Nanobody variants against a DUF3969 family protein

The target was a DUF3969 family protein from Bacillota.

Target sequence: MKLIIEIDNDTYLQSYLSILSIGVLECLEKKLISYDDAMNILYFPGIIDKFEEIFPDLGNALHLGTELEDVAELIPEKLAQSICEIRKLNSKSIKFDASKKQHVFYKLI

Starting nanobody, numbered sequentially along the chain: QLQLVESGGGLVQAGGSMRLSCAASRNIPRLEAGWHRQAPGKQRELVAKIGGRSTDYADSVKGRFTISRDNTKNTVYLQMNSLKVEDTAVYYCAATFNVVNDTYWGQGTQVTVSS

Computed backbone of the complex, before any changes:
């Protein structure tokens, strides 16, 4: 089974990725996933570079997320602060308007 | 704790070359790393940085200096070619946690370019 997600609007794409990032941060904070899991879900460097070309602020926030494993290992006392800073940036990138059009579509195949 | 130790500095004639090394106490492949310098009476300035996204250079060193990273040795390098007297400074290695804007510095290594 495969899930295909189609998003045909840049604002909705940015908001979707920002919401996903917040979810990843929550799971990391609660130790529900590993840092490798976070990289496989969203903090994959190759794709982050592509998102940054379109969405500079989102791309920057996602790059900061790639530092979290090193924060946890080297400066664990700042991990909570680090997650908080990234969450703030992601929250500012959520820009759903009150449009009546649907922009996010799911396909199971 | 992350520790950074620079080596490779010294005296060199103008037009010469020198390679600086920065040994990190552990592997930091995802952190932004860089070289800064401070000439007598001047403020510390960025020379070069290398991160997961790109390299960046100060205009005064573009084409002459190259930053590189060897993660198998936990080491960041600054290859300095075509050195000028104005490159004389203490060179500092830095690693930055951009998420909290926290920078770890080495002790510095003196580079002196004689005419």

All structures and binding effects here were computed rather than measured, so they may be mistaken.

The first design changed the binder's arginine 53 to threonine in CDR2. Arg53 had formed a salt bridge with target Glu52 and rested against His63. Predicted affinity after the mutation was essentially unchanged, and the starting sequence remained the baseline. Thr53 made no lasting contact, which suggested that the arginine's interactions were worth little.

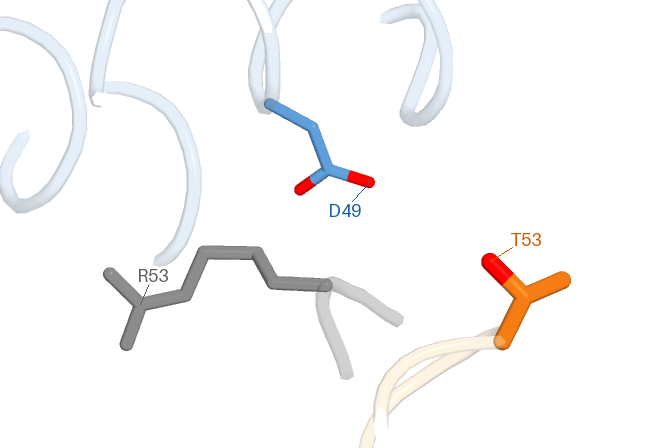
Arginine 53 to threonine, with the old binder overlaid on the new pose, the old side chain gray, the new one orange and target Asp49 blue. Only one of the repeated predictions is pictured each time, with dashes for its possible hydrogen bonds; a bond that most other predictions lack is treated as absent in the text.

The second design combined arginine 53 to glutamate with phenylalanine 97 to isoleucine in CDR3, where the ring had lain against target Asp70, Val71, Leu74 and Ile75. This variant was predicted to bind about as well as the baseline and was not kept. Glu53 sat near the like charge of target Asp49, Ile97 touched target Glu67, Leu74 and Ile75, and the binder's Leu31 and Val100 lost contacts. The mutations could have been neutral or could have offset each other.

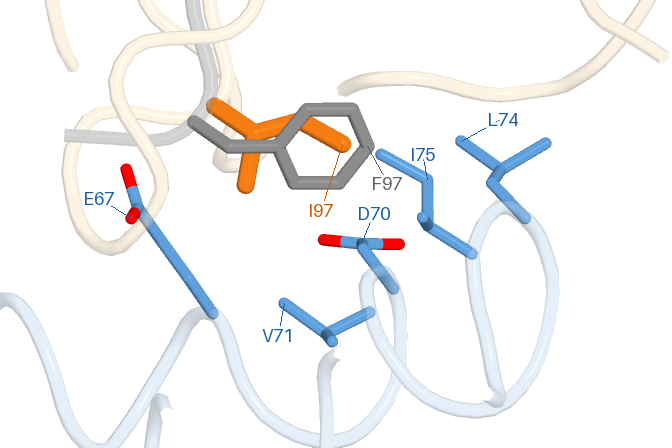
Phenylalanine 97 to isoleucine, with target Glu67, Asp70, Val71, Leu74 and Ile75.

Next came valine 99 to tryptophan with valine 100 to asparagine, both in CDR3. Val99 had nestled among target Leu64, Ser82 and Ile86, its backbone hydrogen bonded to Glu67, while Val100 touched target Gln81 and Ser82. Modelled binding was greatly diminished, and no reliable complex emerged. Tryptophan may have been too bulky, though the paired change left the cause open.

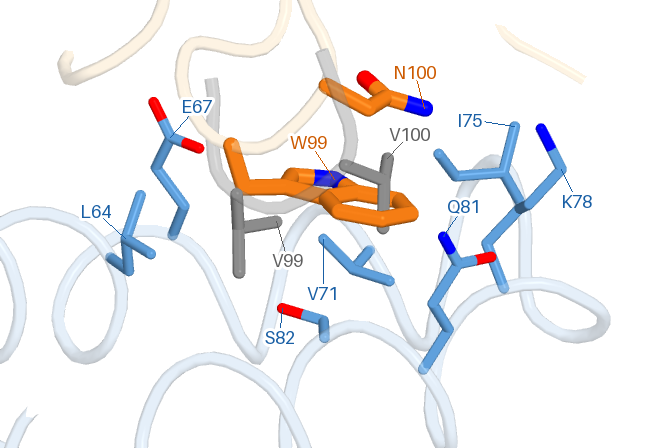
Valine 99 to tryptophan and valine 100 to asparagine, near target Leu64, Glu67, Gln81 and Ser82.

Arginine 53 to asparagine again replaced the side chain that met target Glu52 and His63. Computed affinity stayed about level, and the baseline stood. Asn53 hydrogen bonded to target Asp49, apparently trading one modest polar interaction for another.

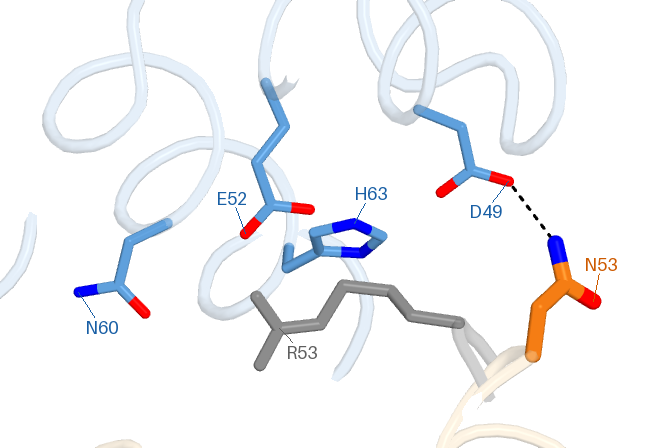
Arginine 53 to asparagine, with target Asp49, Glu52, Asn60 and His63.

Valine 99 to methionine altered only the residue facing target Leu64, Ser82 and Ile86. The variant was expected to bind far worse, and it could not be placed on the target with confidence. Methionine is also hydrophobic, so its longer, unbranched shape was the likely problem.

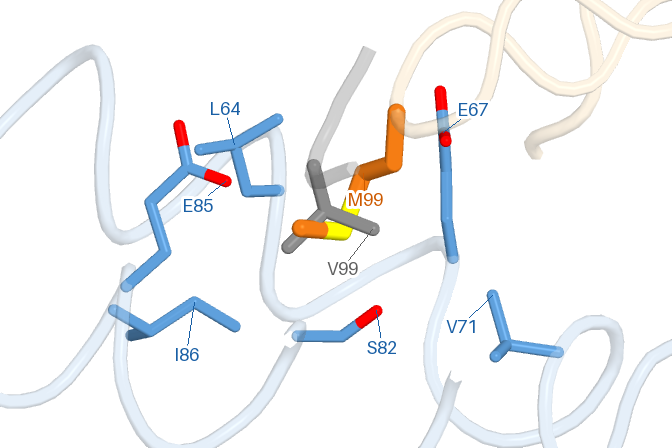
Valine 99 to methionine, with target Leu64, Val71, Ser82 and Ile86.

Valine 99 to threonine put a hydroxyl in place of a methyl at the same spot. Predicted binding was diminished, though less severely, and the pose was again uncertain. Keeping valine's shape probably limited the damage, but burying a hydroxyl beside nonpolar side chains is costly.

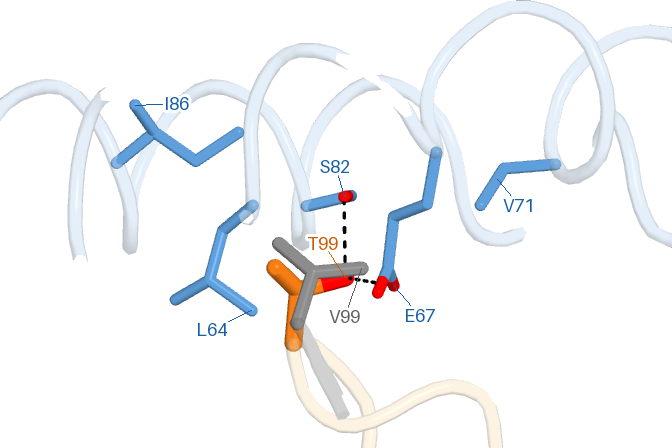
Valine 99 to threonine, with target Leu64, Val71, Ser82 and Ile86.

In CDR1, arginine 30 to asparagine replaced a residue that had salt bridges to target Glu69 and Asp70, leaned on Thr66 and hydrogen bonded to its backbone. Predicted affinity improved, and this became the baseline. Asn30 kept both Thr66 interactions without the salt bridges. A shorter side chain may have made that hydrogen bond while giving up less freedom of motion.

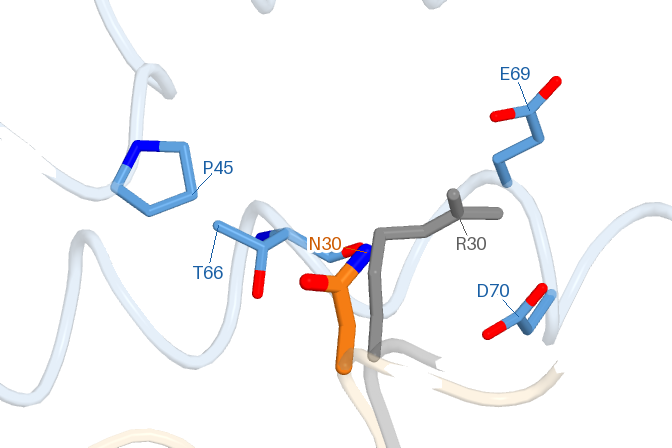
Arginine 30 to asparagine, with target Pro45, Thr66, Glu69 and Asp70.

On that baseline came asparagine 98 to tyrosine, at a CDR3 residue whose backbone hydrogen bonded to target Glu67. The variant was predicted to bind far worse. The backbone bond survived, and the binder's Arg53 lost a contact it had made with target Asp49 in this baseline. Those contacts did not explain so large a drop.

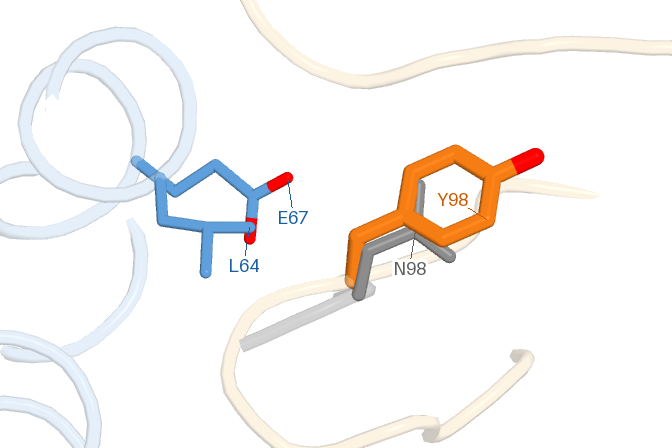
Asparagine 98 to tyrosine, with target Leu64 and Glu67.

Valine 100 to leucine enlarged a side chain that now touched target Lys78, Gln81 and Ser82. The mutant's computed binding was diminished. Leu100 reached the same residues, while the binder's Arg53 slipped off target Asp49. The extra carbon found no new partner and perhaps fitted less comfortably.

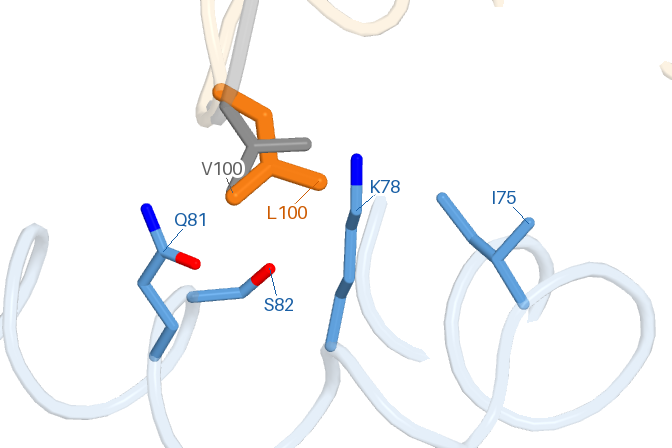
Valine 100 to leucine, with target Ile75, Lys78, Gln81 and Ser82.

Leucine 31 to proline changed a CDR1 residue lying against target Glu67. Expected affinity was reduced. Pro31 touched target Asp70 instead, and although the binder's Asn98 gained a hydrogen bond, its Arg26 lost a salt bridge to target Glu73. Proline's rigid backbone may have reshaped the loop.

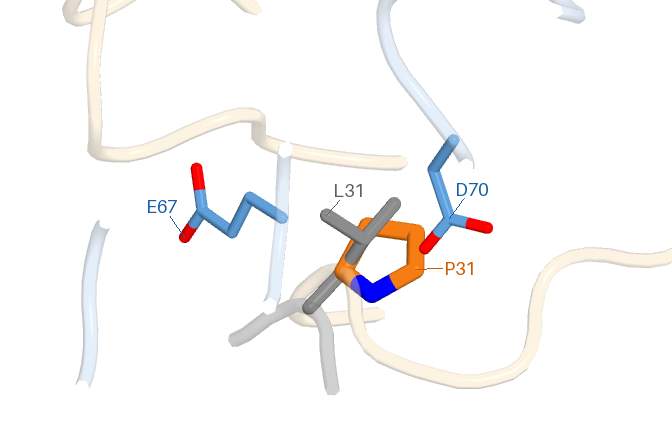
Leucine 31 to proline, with target Glu67 and Asp70.

Another design paired arginine 53 to threonine with asparagine 98 to proline. Arg53 had contacted target Asp49 and Glu52, and the Asn98 backbone had bonded to target Glu67. This variant bound far worse in the prediction, with no dependable pose. Since Thr53 had been tolerated earlier, suspicion fell on proline, which restricts the backbone and has no amide hydrogen to donate.

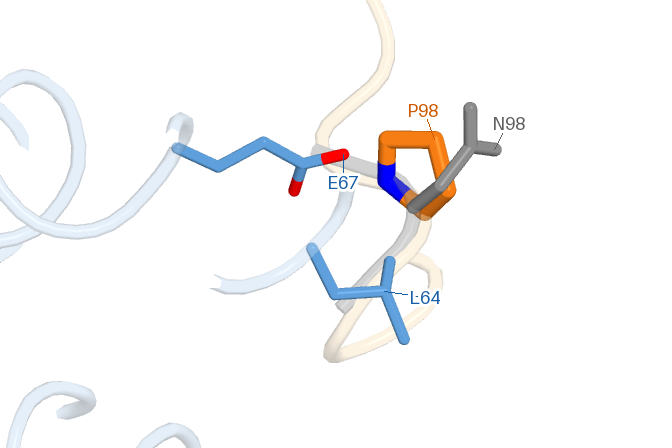
Asparagine 98 to proline, with target Leu64 and Glu67.

Phenylalanine 97 to isoleucine was then made alone, removing the ring from target Asp70, Val71, Leu74 and Ile75. Modelled binding was enhanced, and Ile97 joined Asn30 in the baseline. Ile97 sat against target Glu67 and Leu74. The binder's Tyr104 reached target Leu74, its Asp102 traded a salt bridge with target Lys78 for contact with Ile75, and its Val100 left target Gln81 and Ser82. The smaller side chain probably let CDR3 settle differently, a benefit that Glu53 may have masked earlier.

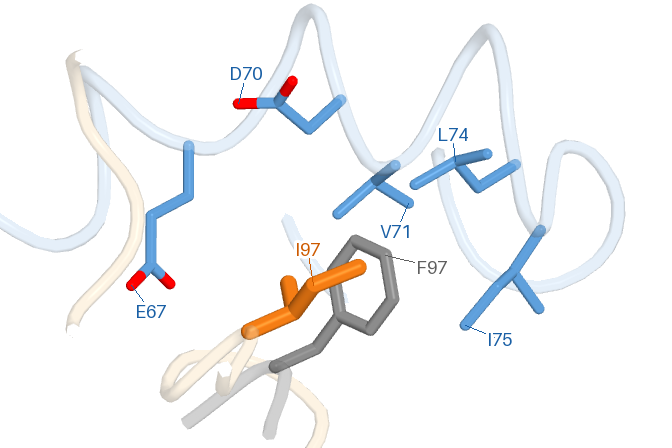
Phenylalanine 97 to isoleucine, with target Glu67, Asp70, Val71, Leu74 and Ile75.

Isoleucine 97 to proline then replaced the side chain touching target Glu67 and Leu74. Predicted affinity fell sharply, and no convincing complex formed. Proline likely removed nonpolar contact and distorted the backbone leading into the binder's Asn98 and Val99.

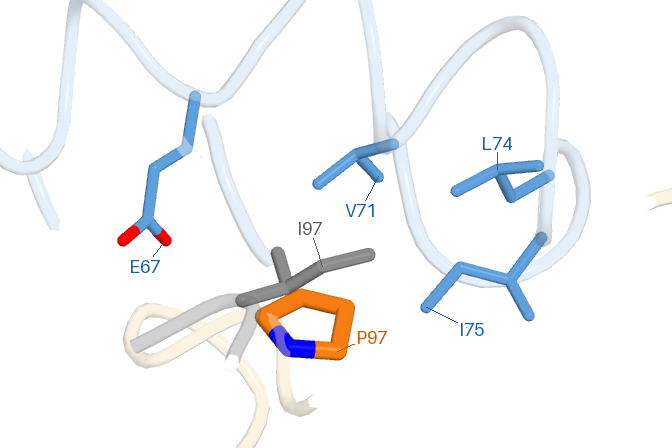
Isoleucine 97 to proline, with target Glu67, Val71, Leu74 and Ile75.

Leucine 31 to histidine came together with asparagine 98 to arginine. Leu31 had been touching target Glu67 and Asp70, and Asn98 had its backbone bond to Glu67. The variant was computed to bind far worse. His31 hydrogen bonded to both acids, and Arg98 reached target Asn60 and Leu64. However, the binder's Asn30 lost its bond to target Thr66, and its Arg26 and Ile97 came away from target Leu74. The new contacts seemingly displaced more valuable ones, though neither mutation could be blamed alone.

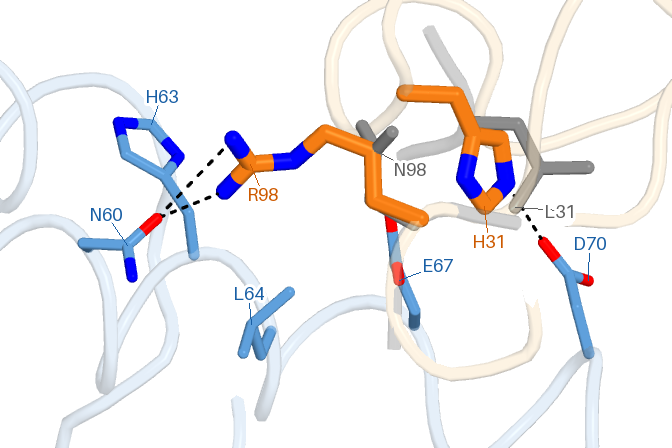
Leucine 31 to histidine and asparagine 98 to arginine, with target Asn60, Leu64, Glu67 and Asp70.

Glycine 51 to arginine added a side chain at a CDR2 position that had no stable contact with the target. Predicted binding was enhanced, and the mutation entered the baseline. Arg51 formed a salt bridge with target Glu52, hydrogen bonded to Asn60 and lay against His63. Its length and charge appeared to suit this polar patch, outweighing a lost contact between binder Ile97 and target Leu74.

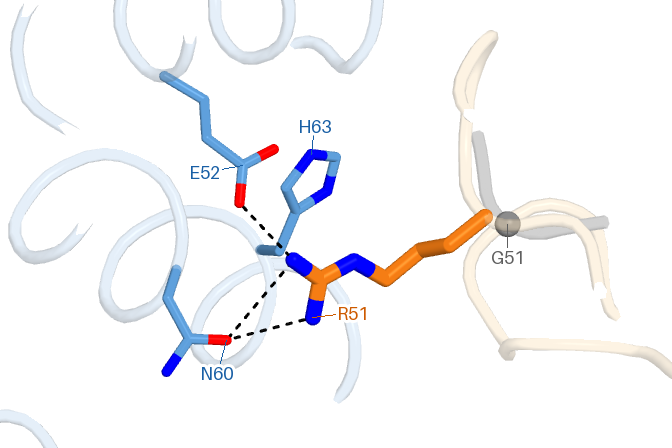
Glycine 51 to arginine, with target Glu52, Asn60 and His63.

Proline 29 to arginine in CDR1 was combined with aspartate 102 to valine in CDR3. Pro29 had no consistent partner, while Asp102 rested on target Ile75. Computed affinity improved, and both mutations were carried forward. Arg29 made a salt bridge with target Glu69, Val102 stayed on Ile75, and binder Ile97 regained target Leu74. The added charge pair, the better hydrophobic match or both could have been responsible.

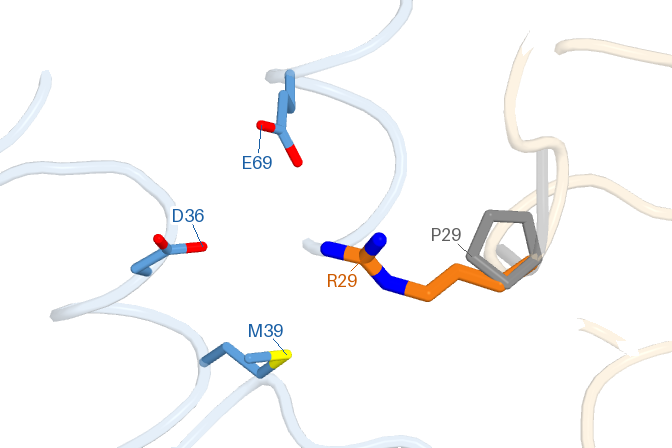
Proline 29 to arginine, with target Asp36, Met39 and Glu69.

Leucine 31 to lysine put a positive charge where leucine had touched target Asp70. The variant was predicted to bind far worse. Lys31 did form a salt bridge with Asp70, but binder Arg26 lost the one it had there. The binder's Leu2 and Arg51 also parted from target Leu74 and Asn60, respectively. Lysine may have competed for an acid that already had a partner.

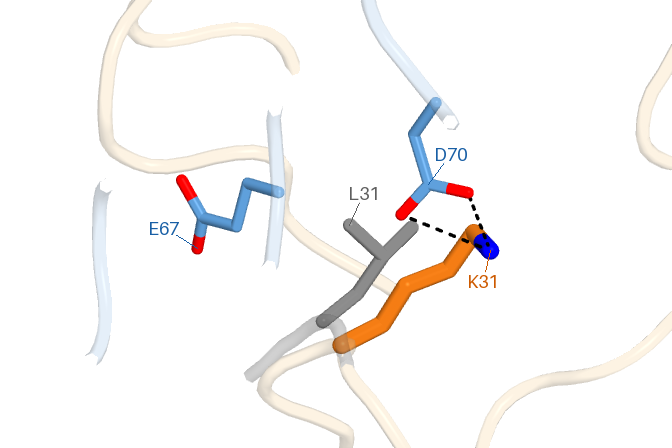
Leucine 31 to lysine, with target Glu67 and Asp70.

Isoleucine 97 to arginine introduced a charge at the position contacting target Glu67 and Leu74. Expected binding was greatly diminished, and no trustworthy pose was found. Despite the acids nearby, this spot probably could not house a long, charged side chain.

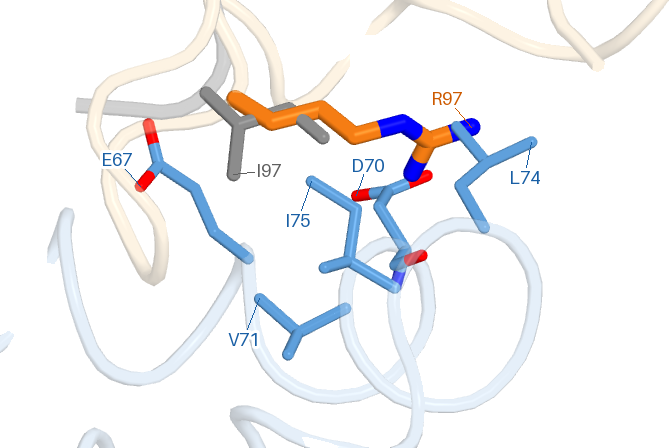
Isoleucine 97 to arginine, overlaid on the earlier design's pose, with target Glu67, Asp70, Val71, Leu74 and Ile75.

The best design overall carried proline 29 to arginine, arginine 30 to asparagine, glycine 51 to arginine, phenylalanine 97 to isoleucine and aspartate 102 to valine. It was predicted to bind far better than the start, with a confidently modelled interface.

Final sequence: QLQLVESGGGLVQAGGSMRLSCAASRNIRNLEAGWHRQAPGKQRELVAKIRGRSTDYADSVKGRFTISRDNTKNTVYLQMNSLKVEDTAVYYCAATINVVNVTYWGQGTQVTVSS

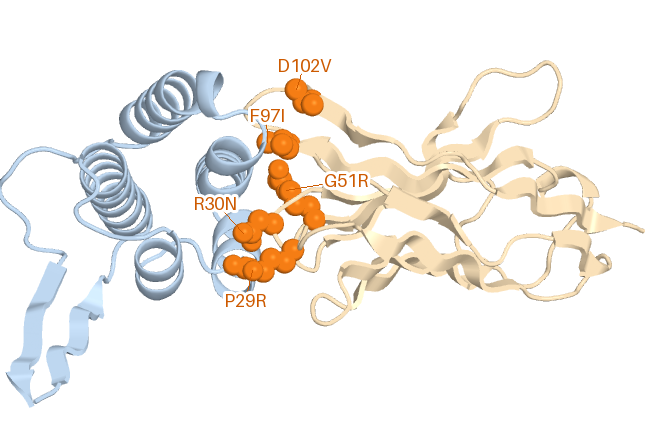
The whole final complex, with the target pale blue, the binder pale orange and side chains that differ from the start as orange spheres.

Against this largely helical, acidic site, the predictions favored a compact CDR3 core: isoleucine at 97 against target Leu74, asparagine at 98, and valine at 99 among target Leu64, Ser82 and Ile86, with the backbones of 98 and 99 bonded to target Glu67. Valine was preferred to leucine at 100, and leucine did best at 31. Around that core, they favored Asn30 on the backbone of target Thr66 and Arg51 reaching target Glu52. Arg29 near target Glu69 and Val102 on target Ile75 helped as a pair, while binder position 53 tolerated several polar residues.

The predictions argued against proline at binder positions 31, 97 and probably 98, a larger or more polar residue at 99, tyrosine at 98, and positive charge at 31 or 97. Added arginines featured in improved designs only where the old residue had made no regular contact, so a nearby acid was not reason enough to replace a well-fitted hydrophobic side chain.